Biochemist: The target is a cyclic nucleotide-binding protein from Myxococcia, with this sequence: MITKRDAAIATFLRTVPVFQDLKGPSLDILFEFLEERKWDVGEIICNEGELGRTLYVIREGEVEVLRKSSSGTNQTIVKLGPGECFGEMTLVELQPRSATCVVRKKAVTYSLTNLDLWNLYKSDNFAYVIVLQNICRMLSRRLRKADSRIVEFIETMEEAPALAKKPAKAGKKK

The starting design is a 64-residue minibinder: MIHLVIEHRRKLRQAEAVVQQIAQQLRDHVGDDSDEHERILRALQRRAGRLMRQVDDLWPRIMQ

This is the structural model for those sequences.
């Protein structure tokens, strides 16, 4: 018997970008692999430099993503809330965490490992392809943001001291 | 500084392309458990990981 909690989790997962377009049977398999965890304010979910194999999806709360600057000071990169995730590239390949993730508001996460995704693939080959396509969509959004930052950076440099006059990236050739 | 932003974008585009290649390899080889398929897949996965580490390393330098 499916509980009301299980149905709510499935509905929530459909809103998470990395899981978009997954069909009900694939979501059911995914739900079986998910681990739920509660976190208190100040807990560290992952440390910069650790080898990471886990994707986290935020159900509730807020997670701050920190990275050390060249001076050694932690700087906030982003704050993540419900429906957002971190660590999605670990679904492709294990890699060192690029940031420290610390809980800022009491949080609930759902998590999976890259092994869980391989097990999903064995059960539903096309579900894994859908997840990879979603990662590509997420990367494409980051590309568009990077393009916008290039424009903003150049506009800011036009108002700054003389060192700021560099050509815009426009795809022109010499 | 602008060269770091351009390099960040270039690496991100390369990472996206490699993840697409992984998806294509999987689509073309459904049910294939040969050593050659696995070797190709693992090489693509490692390349995607390396590219994304480079992307992630560039980001804090740009934001400084």
């Amino acid at each position: 018997m499916i509980t009301k909690r299980d149905a709510a989790i499935a509905t929530f997962l459909r809103t998470v970008p990395v899981f978009q377009d997954l069909k009900g049977p694939s979501l059911d398999i995914l739900f079986e692999f998910l681990e739920e965890r509660k976190w208190d304010v100040g807990e560290i979910i992952c440390n910069e430099g650790e080898l990471g194999r886990t994707l986290y999806v935020i159900r509730e709360g807020e997670v701050e993503v920190l990275r050390k600057s060249s001076s050694g000071t932690n700087q906030t990169i982003v704050k993540l809330g419900p429906g957002e995730c971190f660590g999605e590239m670990t679904l492709v390949e294990l890699q060192p965490r690029s940031a420290t993730c610390v809980v800022r508001k009491k949080a609930v996460t759902y998590s999976l490992t890259n092994l869980d995704l391989w097990n999903l693939y064995k059960s539903d080959n096309f579900a894994y392809v859908i997840v990879l396509q979603n990662i590509c969509r997420m990367l494409s959004r980051r590309l568009r943001k990077a393009d916008s930052r290039i424009v903003e950076f150049i506009e800011t440099m036009e108002e700054a001291p003389a060192l700021a006059k560099k050509p815009a990236k426009a795809g022109k050739k010499k | 500084m602008i060269h770091l932003v351009i390099e960040h974008r270039r690496k991100l585009r390369q990472a996206e392309a490699v993840v697409q290649q992984i998806a294509q390899q999987l689509r073309d080889h459904v049910g294939d458990d040969s050593d050659e398929h696995e070797r190709i897949l693992r090489a693509l996965q490692r390349r995607a990981g390396r590219l994304m580490r480079q992307v992630d390393d560039l980001w804090p330098r740009i934001m400084q």

Where does it sit?

Structural biologist: Its two helices lie against a largely helical site. The binder's first helix runs along target residues Tyr128, Leu132, Cys136, Leu139, Leu143 and Ile150, a mostly hydrophobic strip. Its second passes the target's Trp118, Val92 and Met89 and reaches strands bearing Arg67, Ile77 and Ser98. All structures and effects on binding here are computed, with no experiment behind them.

Biochemist: What does Ile6Phe + Leu26Phe do to the binder?

Structural biologist: Computed binding goes down sharply, and the variant has no reliable placement. Binder Ile6 has no steady target contact, whereas Leu26 nestles against target Tyr121, Tyr128 and Val129. A rigid ring may fit that spot poorly, though the two substitutions cannot be separated.

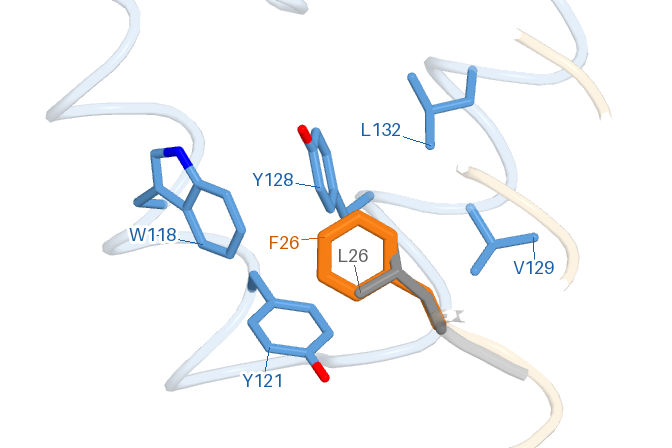
Leu26Phe is overlaid near target Tyr121, Tyr128 and Val129, with the old side chain gray, the new one orange and target residues blue. Throughout, dashed lines are the polar contacts of just the one model drawn; the description keeps to bonds found in a majority of the models.

Biochemist: And Arg46Leu?

Structural biologist: It is less likely to bind, by the model, and its position becomes uncertain. Binder Arg46 only grazes target Glu93, but opposite charges attract even without close packing, so leucine may forfeit a useful attraction.

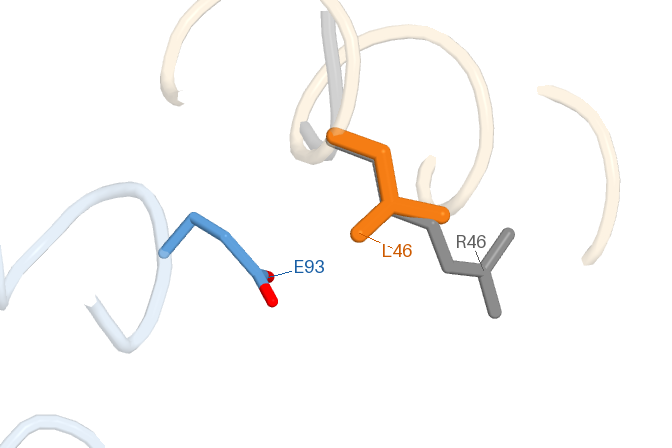
Arg46Leu is overlaid beside target Glu93.

Biochemist: What about Arg53Trp + Val55Asp + Trp59Val?

Structural biologist: The modelled interaction gets much weaker, with no dependable pose. In the starting binder, Arg53 rests on target Pro96, Trp59 meets Ile77, and Val55 brushes Arg142. Added bulk, a new negative charge or the lost ring at 59 could each disturb this stretch of the second helix.

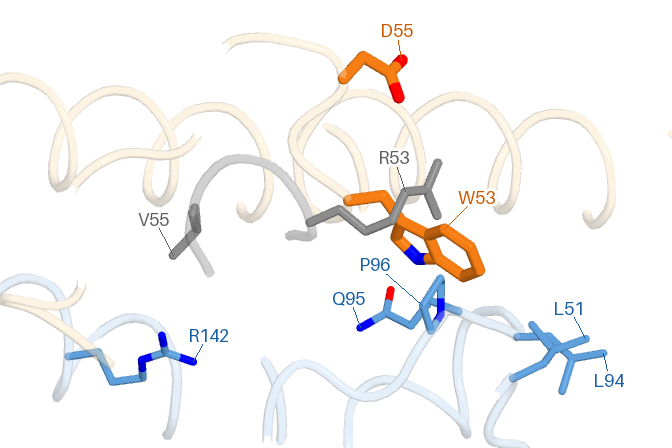
Arg53Trp and Val55Asp are overlaid near target Gln95, Pro96 and Arg142.

Biochemist: How does Gln20Thr + Ile22Phe fare?

Structural biologist: It is expected to be a far weaker binder, and its new contacts are unclear. Binder Gln20 and Ile22 originally lie against target Cys136 and Leu132, respectively. Threonine is shorter and less suited to a helix, while phenylalanine may crowd the strip; either could contribute.

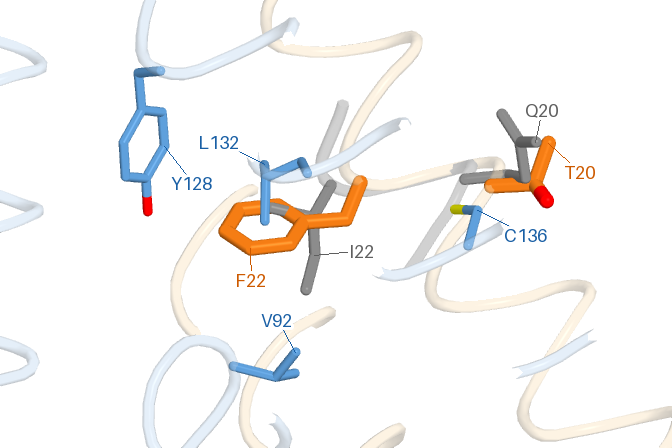
Gln20Thr + Ile22Phe appears with target Tyr128, Leu132 and Cys136.

Biochemist: And Glu16Leu + Val19Ile?

Structural biologist: Computed binding goes down. Binder Leu16 keeps target Cys136 but loses glutamate's contact with Leu139 and its hydrogen bond to Ser140. Binder Ile19 also keeps Cys136, exchanging target Leu132 for Met89. Perhaps this hydrophobic strip benefits from a polar partner beside its serine, although the pair leaves that unproven.

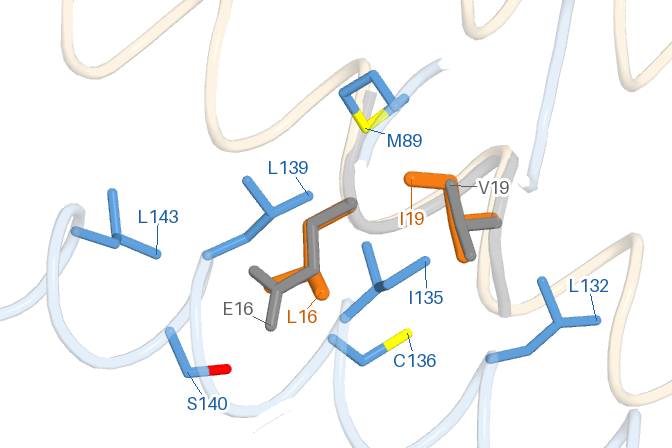
Glu16Leu + Val19Ile is shown with target Met89, Leu132, Cys136 and Ser140.

Biochemist: What happens with Ala23Asp?

Structural biologist: By the model, it is far less likely to bind, and no convincing arrangement emerges. Binder Ala23 sits against target Leu132, where a carboxylate would probably shed water without finding a compensating partner. The starting design remains the current lead.

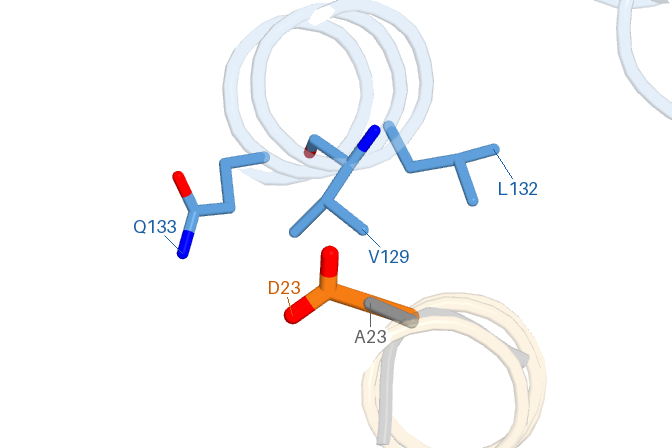
Ala23Asp is overlaid near target Val129, Leu132 and Gln133.

Biochemist: How about His8Tyr + Glu16Gln?

Structural biologist: The modelled interaction gets much stronger, and this becomes the current lead. Binder Tyr8 settles against target Ala146, which histidine only skimmed. Binder Gln16 retains the hydrogen bond to target Ser140 and adds one to the backbone of Cys136. Unlike a carboxylate, an amide can donate to a backbone carbonyl, a plausible advantage, but the gain belongs to the pair.

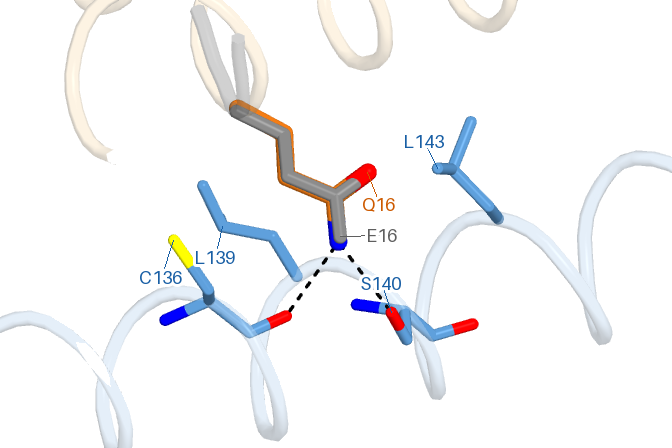
Glu16Gln is shown with target Cys136, Leu139 and Ser140.

Biochemist: On that lead, what does Val5Tyr + Gln45Trp do?

Structural biologist: Computed binding falls steeply, leaving no trustworthy pose. Binder Val5 fits against target Ala146 and Ile150, while Gln45 lightly touches Val92, Glu93 and Tyr128. One or both positions may lack room for a large aromatic ring.

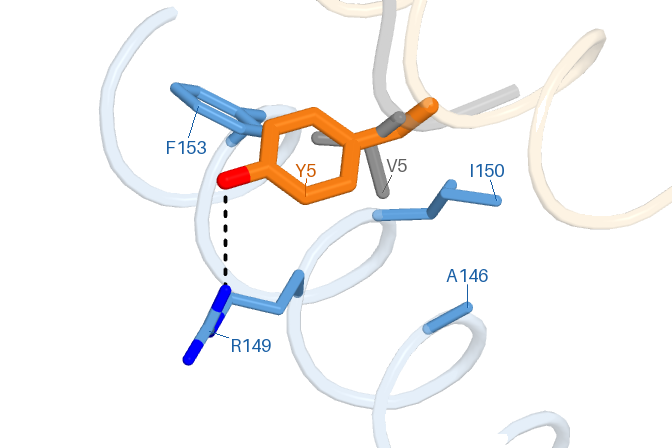
Val5Tyr appears with target Ala146, Arg149 and Ile150.

Biochemist: And Arg9Ile + Ala23Gln + Arg46Met?

Structural biologist: That is expected to be a much weaker binder, and it cannot be placed with confidence. It removes binder Arg9's salt bridge to target Asp147 and the positive charge near Glu93, and puts a polar group by Leu132. The result echoes Arg46Leu and Ala23Asp without singling out a cause.

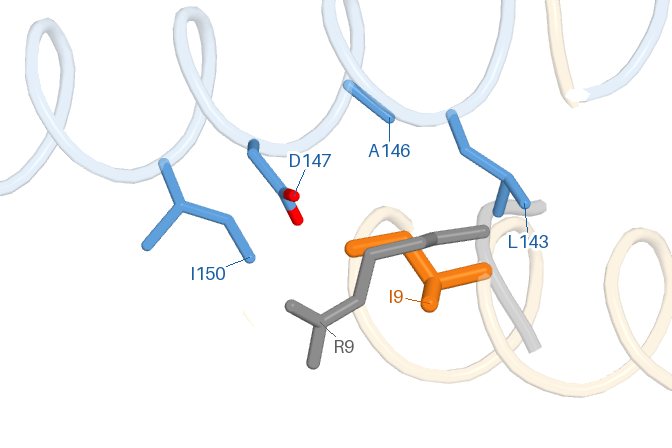
Arg9Ile is shown with target Leu143, Asp147 and Ile150.

Biochemist: What comes of Val19Met + Arg42Asn?

Structural biologist: The modelled interaction gets weaker. Binder Met19 gives up target Leu132, keeps Cys136 and reaches Met89, Ile135 and Leu139. Binder position 42 has no lasting contact before or after. The wider reach does not explain the decline.

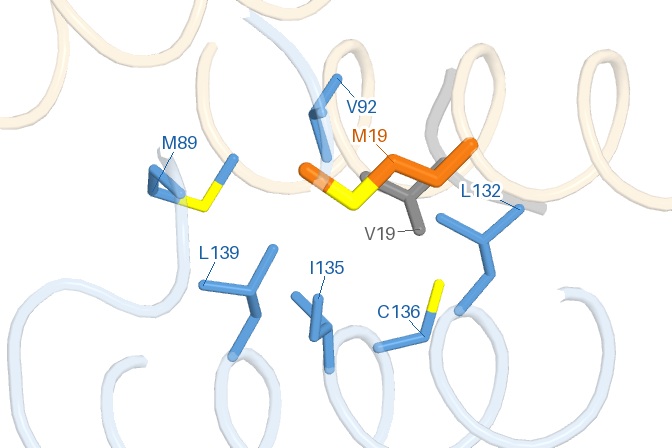
Val19Met appears among target Met89, Leu132, Ile135, Cys136 and Leu139.

Biochemist: What about Gln45Ile + Ala48Val?

Structural biologist: It is much less likely to bind, by the model. Both new binder side chains press against target Val92, which their predecessors only brushed, while binder Val30 loses target Asn125. Two beta-branched residues might strain the helix or alter its seating, but the contacts alone give no clear reason.

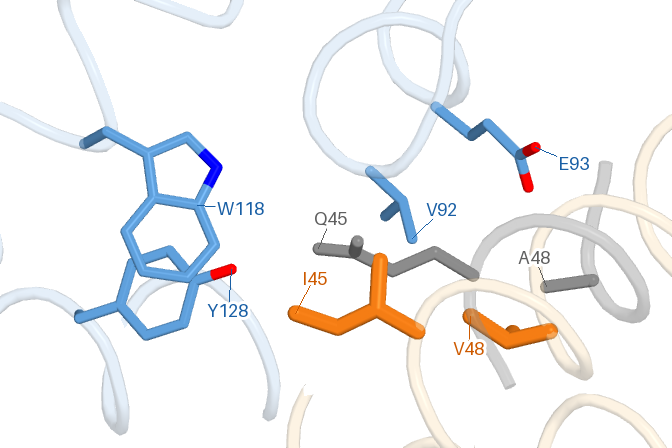
Gln45Ile + Ala48Val is shown with target Val92, Glu93 and Tyr128.

Biochemist: And Ala15Asp + Leu41Pro?

Structural biologist: Computed binding drops a long way, and the pose is unresolved. Binder Ala15 lies close to target Leu139, an unpromising neighbour for a charge. Binder Leu41 leans on target Trp118, and proline there would remove a backbone hydrogen-bond donor and could kink the second helix.

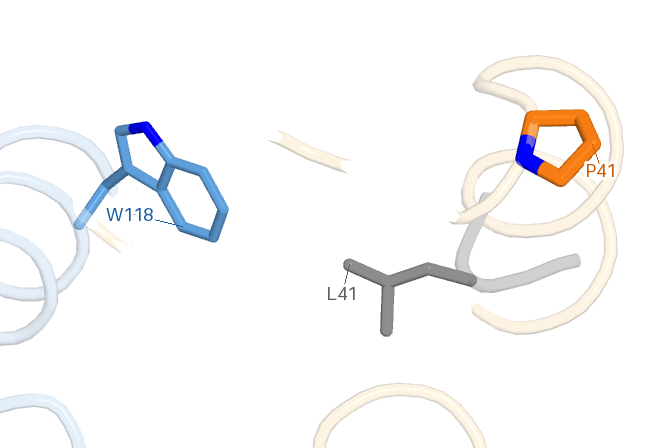
Leu41Pro is overlaid beside target Trp118.

Biochemist: How does Val5Asp + Ala23Met compare?

Structural biologist: Computed binding is about unchanged, so neither is carried forward. Binder Asp5 trades target Ala146 for a salt bridge to Arg149, keeping Ile150. Binder Met23 keeps target Leu132 and adds Gln133. Losses elsewhere, including binder Leu12 against target Leu139, may offset these additions. Position 23 can apparently accommodate a longer nonpolar side chain in this pairing.

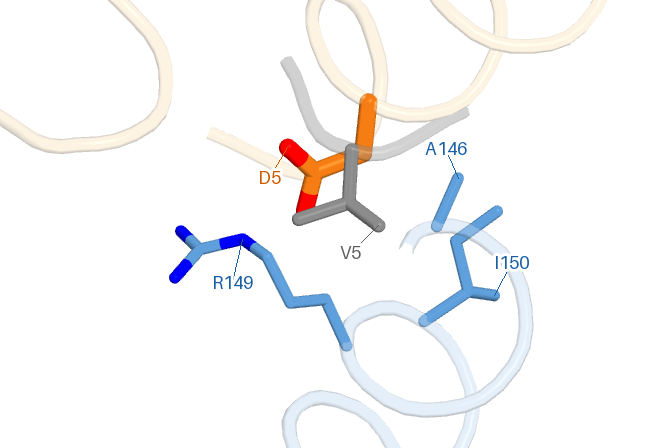
Val5Asp appears with target Ala146, Arg149 and Ile150.

Biochemist: What does Tyr8His + Met52Phe do?

Structural biologist: The modelled interaction weakens greatly. Binder Phe52 adds target Val92, Ile135 and Cys136 to methionine's Met89 and Leu139, but the pose shifts. Binder position 8 moves from target Ala146 to Leu143, and Gln16 loses its hydrogen bond to the Cys136 backbone. The new ring may act as a wedge, or removing tyrosine may be costly.

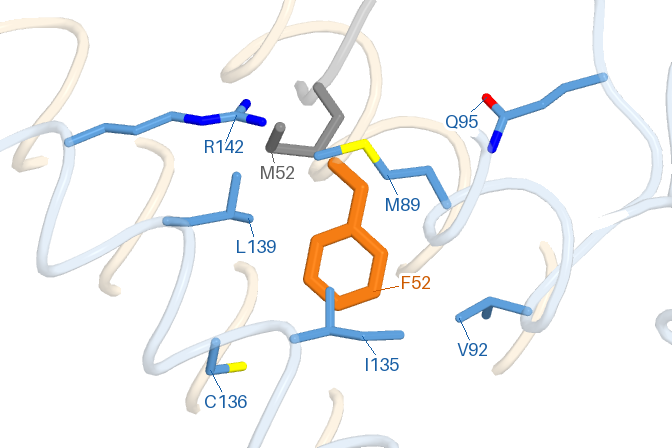
Met52Phe is shown among target Met89, Val92, Ile135, Cys136 and Leu139.

Biochemist: And Pro60Phe?

Structural biologist: Computed binding goes up, making this the current lead. Binder Pro60 touches target Arg67 and Ile77; phenylalanine also covers Val65, Ser98 and Ala99. It may fill this strand surface better, and removing proline may ease the helix. The pose shifts too: binder Tyr8 leaves target Ala146 for Leu139 and Leu143, hydrogen-bonding to the Leu139 backbone.

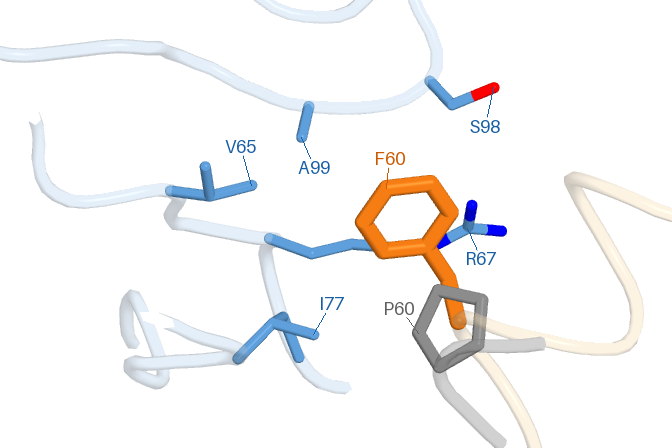
Pro60Phe is overlaid near target Val65, Arg67, Ile77, Ser98 and Ala99.

Biochemist: What happens with Ala48Phe + Arg53Glu?

Structural biologist: It is about as likely to bind, by the model, and the lead stands. Binder Phe48 reaches target Val92, Leu132 and Cys136, where alanine merely grazed Val92. Meanwhile, binder Met52 loses Val92 and Ile135 and gains Met89, so packing may simply be redistributed. Binder position 53 stays against target Gln95 despite the reversed charge.

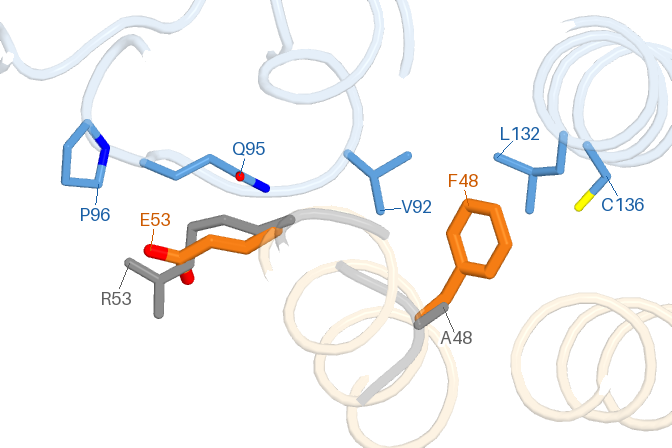
Ala48Phe + Arg53Glu appears with target Val92, Gln95, Leu132 and Cys136.

Biochemist: How about Arg50Asp + Arg53His + Val55Leu?

Structural biologist: This is expected to be a stronger binder, and all three join the current lead. Binder Asp50 hydrogen-bonds to target Gln95, replacing arginine's glancing contact with Glu93. Binder His53 keeps Gln95 and adds packing and a hydrogen bond with the backbone at target Pro96, while Leu55, like valine, meets target Leu139. Shorter polar side chains may suit the Gln95 region, though no substitution can be credited alone.

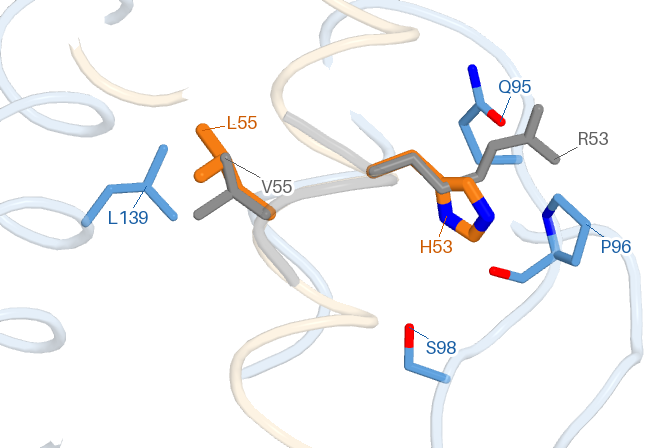
Arg53His and Val55Leu are shown with target Gln95, Pro96 and Leu139.

Biochemist: And Phe60Leu?

Structural biologist: The modelled interaction holds roughly steady, so Phe60 stays. Binder Leu60 keeps target Arg67, Ile77 and Ser98 but loses Val65 and Ala99. This suggests that the earlier gain depends on having a sizeable hydrophobic residue in place of proline, more than on an aromatic ring.

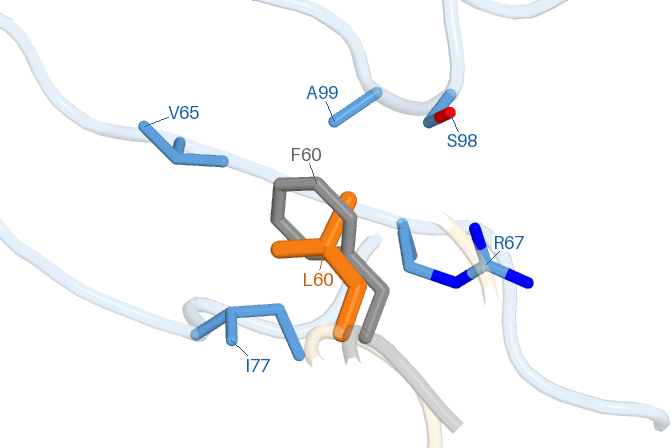
Phe60Leu appears with target Val65, Arg67, Ile77, Ser98 and Ala99.

Biochemist: What about Gln25Arg + Leu41Ile?

Structural biologist: It is more likely to bind, by the model, and both are kept. Binder Ile41 contacts target Trp118 and Tyr121, whereas leucine in the preceding lead meets only Tyr121. Nearby, binder Gln45 gains a hydrogen bond to the backbone of target Val92. Isoleucine may fit the aromatic pair better. Binder position 25 has no stable contact either way, though it could act indirectly.

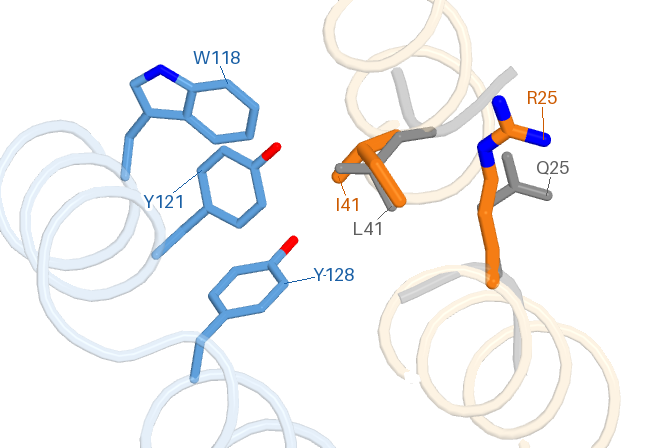
Gln25Arg + Leu41Ile is shown with target Trp118, Tyr121 and Tyr128.

Biochemist: Which design comes out best overall?

Structural biologist: That one, which carries His8Tyr + Glu16Gln + Gln25Arg + Leu41Ile + Arg50Asp + Arg53His + Val55Leu + Pro60Phe. It is expected to be a far stronger binder than the start, and its interface is predicted with confidence.

Its sequence is: MIHLVIEYRRKLRQAQAVVQQIAQRLRDHVGDDSDEHERIIRALQRRAGDLMHQLDDLWFRIMQ

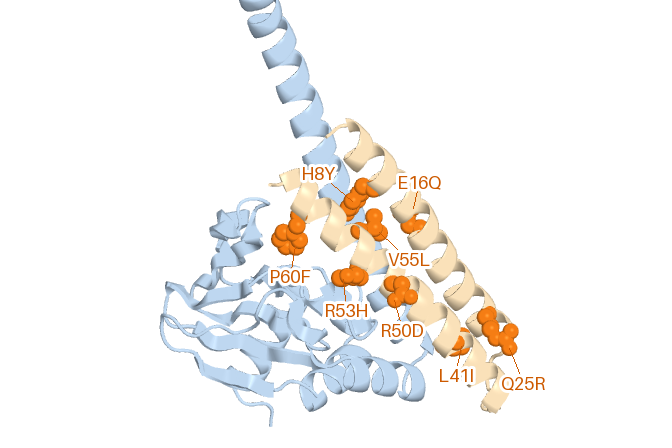
The whole final complex shows the target in pale blue and the binder in pale orange, with side chains that differ from the start as orange spheres.

Biochemist: So what does this target want from a binder?

Structural biologist: The predictions favor a hydrophobic centre of moderately sized side chains. Binder Leu12, Val19, Ile22, Met52 and Leu55 cover the target surface around Met89, Leu132, Cys136 and Leu139. On one side, binder Leu26 and Ile41 meet the target's aromatic patch of Trp118, Tyr121 and Tyr128. On the other, phenylalanine or leucine at binder position 60 covers the strands around Arg67 and Ile77.

Around that centre, they favor well-placed polar groups: binder Tyr8 by the backbone of target Leu139, Gln16 by Cys136, Gln45 by Val92 and Tyr128, and Asp50 and His53 by Gln95. Binder Arg9 and Arg46 face the target's acidic Asp147 and Glu93. Most of these preferences rest on combined substitutions, and the hydrogen bonds of Gln16 and His53 do not persist in the final model.

The predictions argue against aspartate at binder position 23 and leucine at 46. More tentatively, they discourage proline within the second helix, aromatic rings at 5, 22, 26, 45 and 52, and larger residues at 19. Touching more of the target does not by itself raise computed binding.